Sequence changes in a minibinder against FbpC

The target was the Fe(3+) ions import ATP-binding protein FbpC from Bacillota.

Target sequence: MIEVNHITKRFGKVTAVDDFTLDINRGSVLGIVGSNGGGKSTLLRILSGVFDADSGEVKINGQNIYNNPSVKGECFFIPDFPYFSNSATLENTAYLYRSLYPNWNENAFRQFCSVFPIDPDAKIIDMSKGMQRQAALILAISTCPRYLLLDEIFDGLDPVVRRLVKKILIDNVSANDMTVVIASHNLRELEELCDRICLIHKGKLLLEREIDEIKLGLRKVQVAFTEVPDNSFFEEINVINLWRNGNIFNLTIRGTEDEFMPKLEERKPLYISAVPMTLEEIFISEMGAAGYDAENII

Starting binder sequence: NELRELIRKAIKEAFEEFQKKGILFSPNALQQLIFKFAAENGIEEDERELLSEGFDIFEEVLLEYIEEKKSQ

The two are predicted to dock like this:
Amino acid sequence: MIEVNHITKRFGKVTAVDDFTLDINRGSVLGIVGSNGGGKSTLLRILSGVFDADSGEVKINGQNIYNNPSVKGECFFIPDFPYFSNSATLENTAYLYRSLYPNWNENAFRQFCSVFPIDPDAKIIDMSKGMQRQAALILAISTCPRYLLLDEIFDGLDPVVRRLVKKILIDNVSANDMTVVIASHNLRELEELCDRICLIHKGKLLLEREIDEIKLGLRKVQVAFTEVPDNSFFEEINVINLWRNGNIFNLTIRGTEDEFMPKLEERKPLYISAVPMTLEEIFISEMGAAGYDAENII
Amino acid sequence: NELRELIRKAIKEAFEEFQKKGILFSPNALQQLIFKFAAENGIEEDERELLSEGFDIFEEVLLEYIEEKKSQ
Repeated sequence: MIEVNHITKRFGKVTAVDDFTLDINRGSVLGIVGSNGGGKSTLLRILSGVFDADSGEVKINGQNIYNNPSVKGECFFIPDFPYFSNSATLENTAYLYRSLYPNWNENAFRQFCSVFPIDPDAKIIDMSKGMQRQAALILAISTCPRYLLLDEIFDGLDPVVRRLVKKILIDNVSANDMTVVIASHNLRELEELCDRICLIHKGKLLLEREIDEIKLGLRKVQVAFTEVPDNSFFEEINVINLWRNGNIFNLTIRGTEDEFMPKLEERKPLYISAVPMTLEEIFISEMGAAGYDAENII
Repeated sequence: NELRELIRKAIKEAFEEFQKKGILFSPNALQQLIFKFAAENGIEEDERELLSEGFDIFEEVLLEYIEEKKSQ
């Protein structure tokens, strides 16, 4: 478990992280979403023990990370632009990492080299930024880290490679009890990957939500009523967003279908259809319900 | 140059101390050391260039360590 307790980090007059508190469960995938310059990269460097917070603390398994090299060694951090030596290839970096990392998994490394479209003997610095991120990920996962912290890993990846990366991350979380934290500027990139998502804006945590629970407890319903109900009816079924076009209502309802669908059906609508929500739709609705303007944040 | 040799000495000493204690000298520990060294010495070099140089130096240190182990 990563415990983040009231961390603040300043660079001159800029507050990059501002009283940020969050717990990150073991064996889960957390998405951190916000615009560039919103504090994501600074937060990941504090979580990985690269930066010290100016106040507050980060603990991994009850131990402060900045002052504990052993705990730091359980984390692997991949920044937005990974750092490699001028001569680095997948092969010669793996040679070094075999000597450095006691849990290096050679079979996994070879499998990743066979499925990613990367020449393991080519110089990494000559690759595109997206290919350098793939190389960094191959090496990082092959060290078998407890905690994998990724900054913009999906940025610049084509859809096929993005899907491959998601599968590899999910498989390692499930099979190896790995914990993943992913910073992204784009909620759509995190679809079908994260267990929890937090929104960061100007260094502050705005929202944090568990995705499976929200998807079970939040539904988009299109319904056409024969008689338009009173506003009290919509409050009774916990409608948090309503848009209508004549007698056709588009409702966002907080609750399970077992809770609200019988009440809607009692009104004998001409038409009713429940549809799944995307991550974007979920977080726009949650931001609106919390009083935030999503247009200025995501 | 003189600054590069100071950084190299700091990295080598930290790596050797970690090895004596049986503690992994991770890329995160390297980044922490480089930023701390820069702050203590008033270095305002670009972050990416500073870290790239630090990783070049660490590669040299690690290769020397591996070769020393092979000869023993």

All structures were computed, so every effect on binding is a prediction rather than a measurement.

1. The first variant carried Q31F in binder helix 2, where the glutamine lay against target V50 and Y83. The change was predicted to be tolerated, without benefit, and the starting sequence remained the working design. The ring kept both contacts and reached target F77 and P79, while binder Q32 lost touch with V50, which may have offset the added packing.

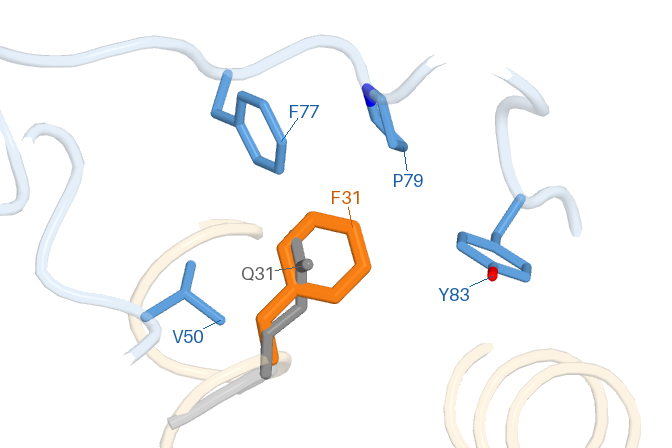
Q31F beside target V50, F77, P79 and Y83, with the old side chain in gray, the new one in orange and target residues in blue. Here and below, any dashes link polar atoms that lie close in one sampled model; the text counts only contacts that most of the models share.

2. F15E and Q31R were introduced together. F15, in helix 1, only grazed target L100, and Q31 rested on target V50 and Y83. The variant underperformed severely in silico and could not be placed reliably on the target. New charges may have disturbed the binder's core or its fit against a largely nonpolar patch, but the two effects could not be separated.

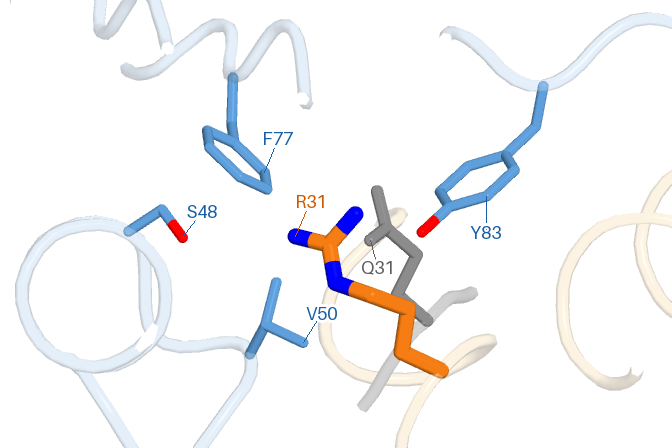
Q31R overlaid on the earlier design's pose, with target S48, V50, F77 and Y83.

3. N28D altered a helix 2 asparagine that hydrogen-bonded to the backbone of target S48 and touched V50 and K72. This was predicted to be damaging, and no dependable binding pose emerged. Aspartate has a similar shape but cannot donate a side-chain hydrogen bond, and its charge may be unwelcome near backbone carbonyls.

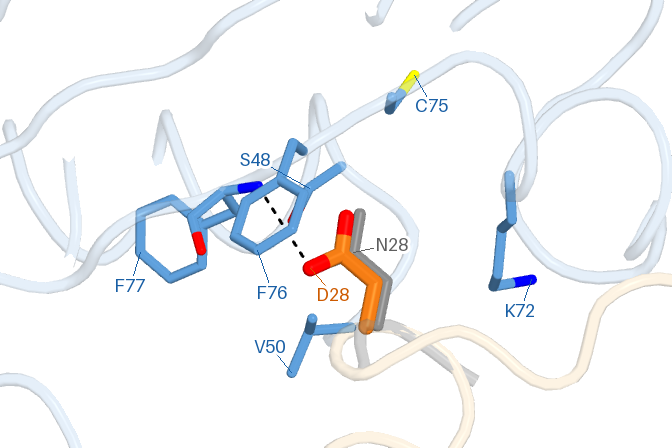
N28D among target S48, V50, K72, C75, F76 and F77.

4. In helix 3, D56N replaced an aspartate that contacted target S85 and hydrogen-bonded to the backbone of N86. The variant outperformed the working design in silico and took its place. Asparagine preserved both interactions, and binder E59 gained packing against S85. A neutral amide may be easier to bury against this polar loop, and may also relieve repulsion from E59.

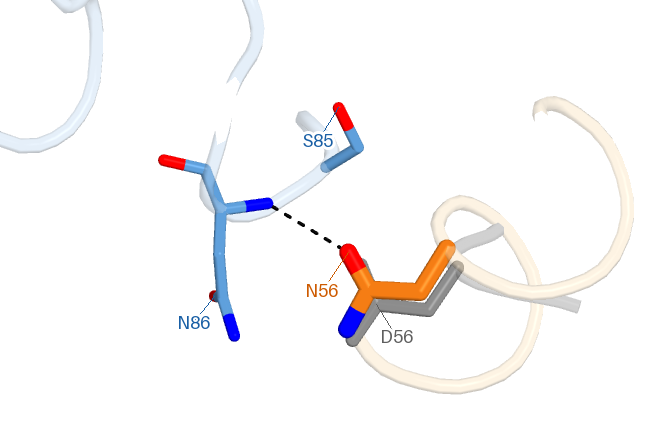
D56N next to target S85 and N86.

5. E47A shortened a helix 3 glutamate that formed a salt bridge with target R45. Predicted performance was essentially unchanged, and the change was not kept. Alanine made no lasting contact, and the binder also lost some packing on target F76, F81 and Y83. The salt bridge apparently contributed little, as is common for ion pairs exposed to water.

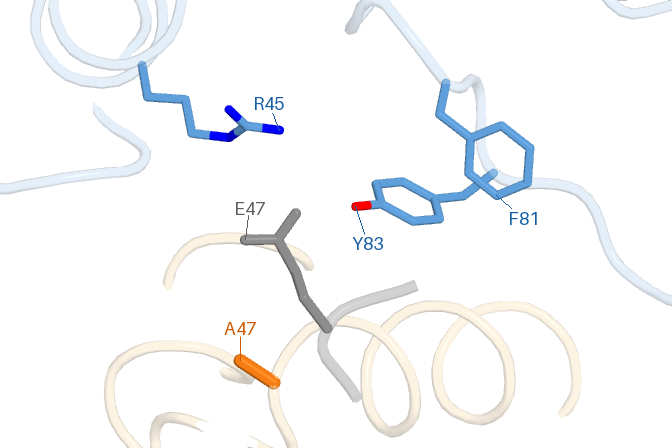
E47A with target R45, F81 and Y83.

6. P27S was paired with K70V. In helix 2, P27 sat against target F76 and Y101, while K70 in helix 3 hydrogen-bonded to target Y95. The pair was predicted to be highly damaging, leaving the binder's position uncertain. Losing the rigid, nonpolar proline, the lysine's hydrogen bond or both could have been responsible.

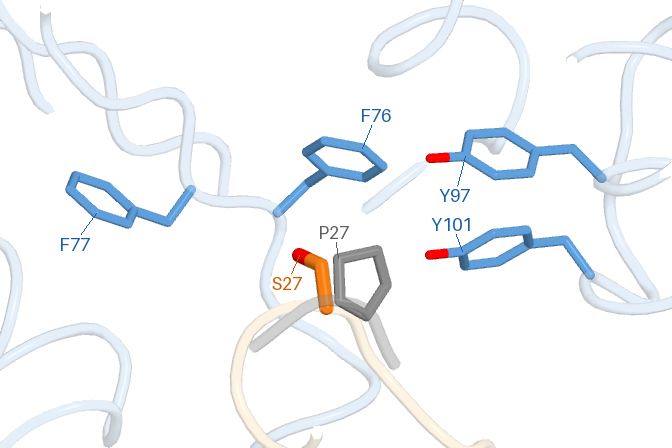
P27S superimposed on the earlier design's pose, with target F76, F77, Y97 and Y101.

7. R48W exchanged a helix 3 arginine that leaned on target F81. In silico, this variant underperformed the working design. Tryptophan touched target P82 and Y83 as well as F81, so the contacts did not explain the decline.

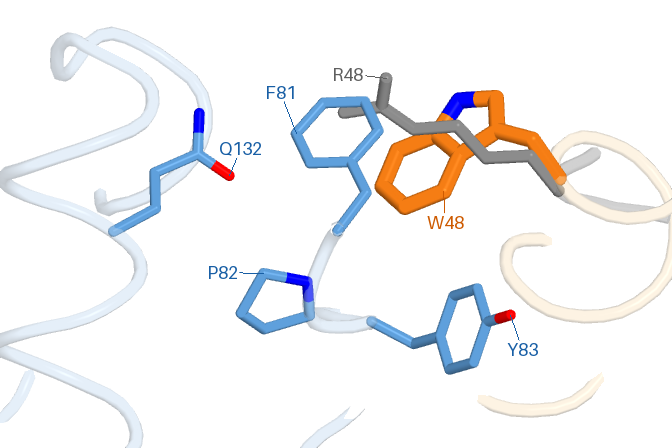
R48W near target F81, P82, Y83 and Q132.

8. F35V put a small branched side chain in place of a helix 2 ring that covered target V50 and F51. The change was predicted to be damaging. Valine reached only F51, and the binder lost both the N28 hydrogen bond to target S48 and the E47 salt bridge to target R45. A large nonpolar group was probably needed to seat the binder on this loop.

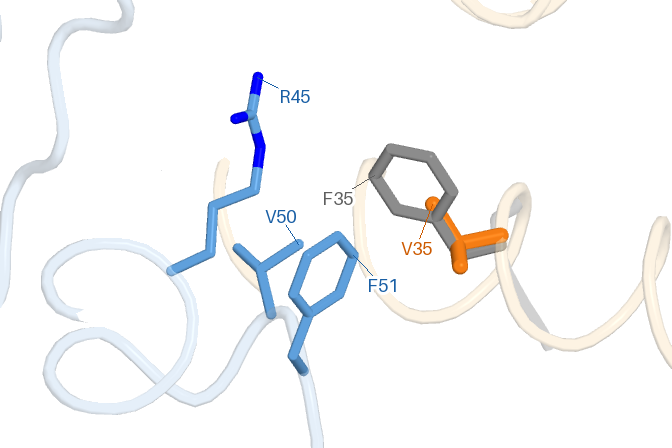
F35V with target R45, V50 and F51.

9. F18L and F25I swapped two aromatic residues for aliphatic ones. F18 in helix 1 contacted target P69, and F25 in the following loop just brushed target L100. The variant underperformed by a wide margin in silico, with no trustworthy model of the complex. Given their limited target contact, one or both rings may have supported the binder's own fold.

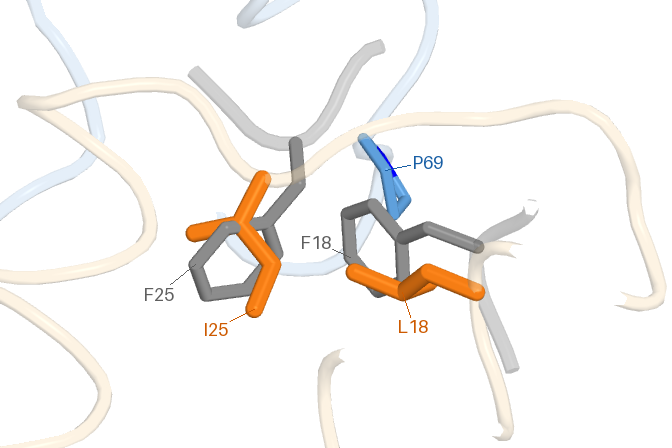
F18L and F25I with target P69.

10. F35K placed lysine at the helix 2 site where phenylalanine met target V50 and F51. The predicted damage was severe, and the binding mode was unresolved. As with valine, the loss of a broad hydrophobic surface was the likely cause, here compounded by a charge facing nonpolar residues.

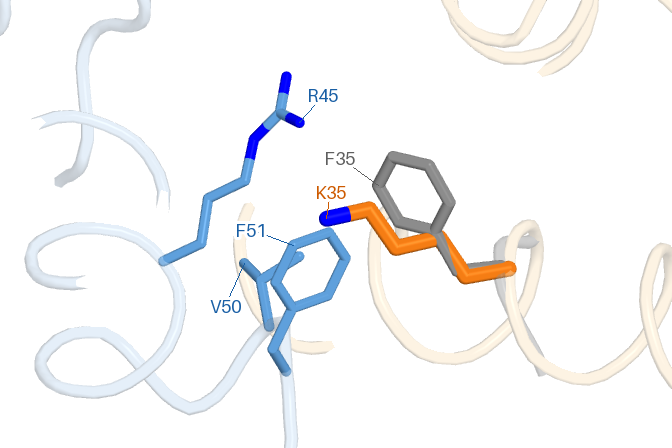
F35K laid over the earlier design's pose, with target R45, V50 and F51.

11. N28F replaced the asparagine that hydrogen-bonded to the backbone of target S48 and lay against K72. This variant greatly underperformed in silico and had no reliable placement. The bulky, rigid ring may not have fitted so close to the target's backbone.

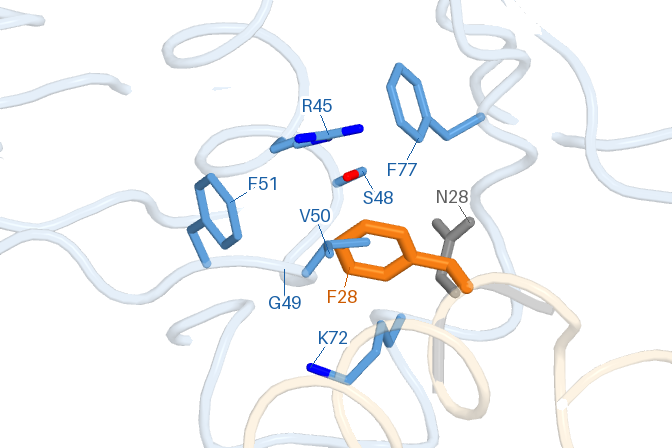
N28F overlaid on the earlier design's pose, with target residues including S48, V50, K72 and F77.

12. Q32M changed a helix 2 glutamine that touched target V50 and Y66 and hydrogen-bonded to both K72 and the Y66 backbone. It was predicted to be strongly damaging, and no credible bound arrangement was found. Methionine is similar in length but lacks the amide, suggesting that those hydrogen bonds helped anchor the helix.

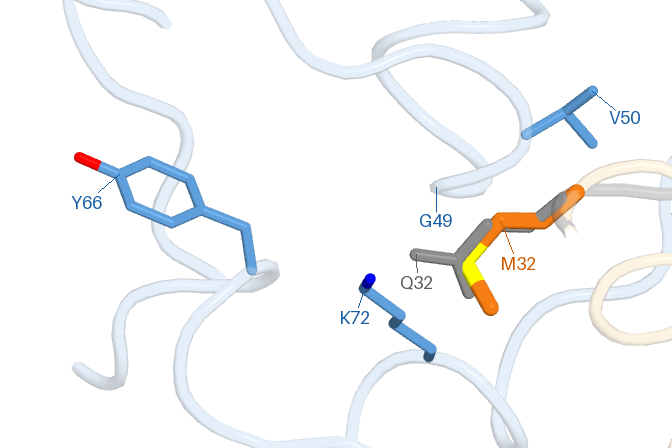
Q32M with target G49, V50, Y66 and K72.

13. L51M substituted a helix 3 leucine that rested on target Y83. The change was predicted to be highly advantageous and joined D56N in the working design. Methionine had the same partner, so the contacts alone did not account for the gain. Its flexible, sulfur-containing chain may have fitted the aromatic ring more closely.

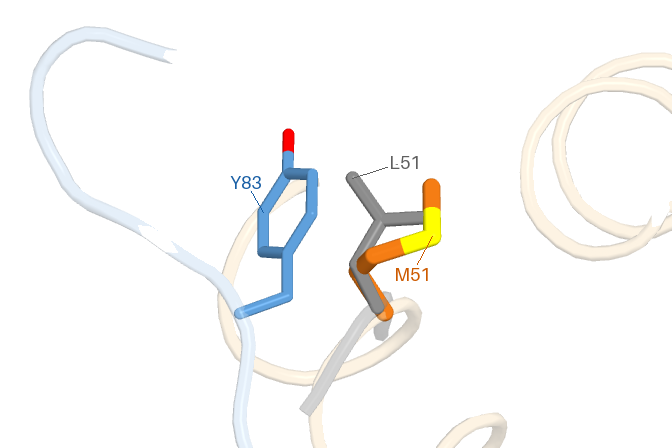
L51M beside target Y83.

14. N28L was combined with Y65W. In the working design, N28 now hydrogen-bonded to the backbones of target S48, C75 and F77 and touched K72, whereas Y65 in helix 3 had no persistent target contact. The variant outperformed that design in silico, and both changes were kept. L28 nestled against the asparagine's former partners without the hydrogen bonds, and W65 reached target S99 and L100. Binder P27 and Q32 also gained packing on target Y97 and K72, respectively. Leucine may have suited a site that disfavored both aspartate's charge and phenylalanine's bulk, while tryptophan may have extended the hydrophobic interface. Neither change was tested alone, so neither could be credited.

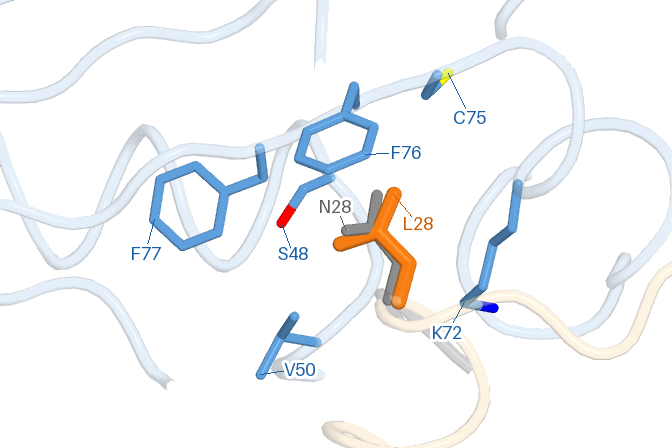
N28L among target S48, V50, K72, C75, F76 and F77.

The best design carried N28L, L51M, D56N and Y65W. It far outperformed the starting binder in silico, and its interface was modeled with confidence.

Final binder sequence: NELRELIRKAIKEAFEEFQKKGILFSPLALQQLIFKFAAENGIEEDERELMSEGFNIFEEVLLEWIEEKKSQ

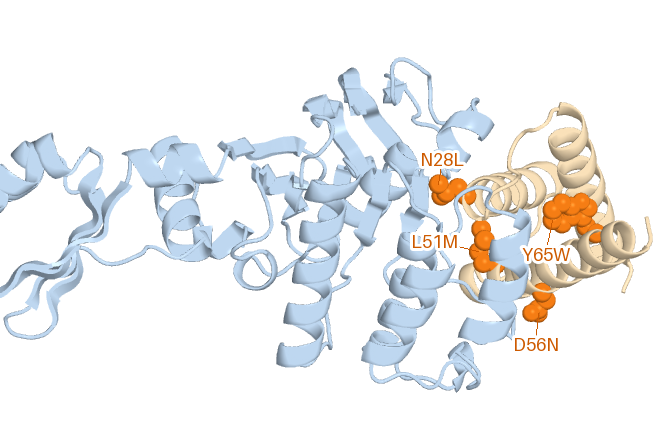
The final complex, with the target in pale blue, the binder in pale orange and the side chains changed by N28L, L51M, D56N and Y65W as orange spheres.

On binder helix 2, the predictions favored a large hydrophobic residue at position 35 against target V50 and F51, and a hydrogen-bonding glutamine at 32 for target Y66 and K72. Position 28 appeared to need a medium-sized, uncharged side chain. On helix 3, they favored methionine at 51 against target Y83 and a neutral amide at 56 beside target S85 and N86. Tryptophan at 65, near target S99 and L100, was favored in combination with leucine at 28. Position 31 tolerated phenylalanine and position 47 alanine, without gain. The predictions argued against a charge or an aromatic ring at 28, a small or charged residue at 35, loss of the amide at 32 and tryptophan at 48. They also disfavored the paired changes F15E with Q31R, P27S with K70V, and F18L with F25I.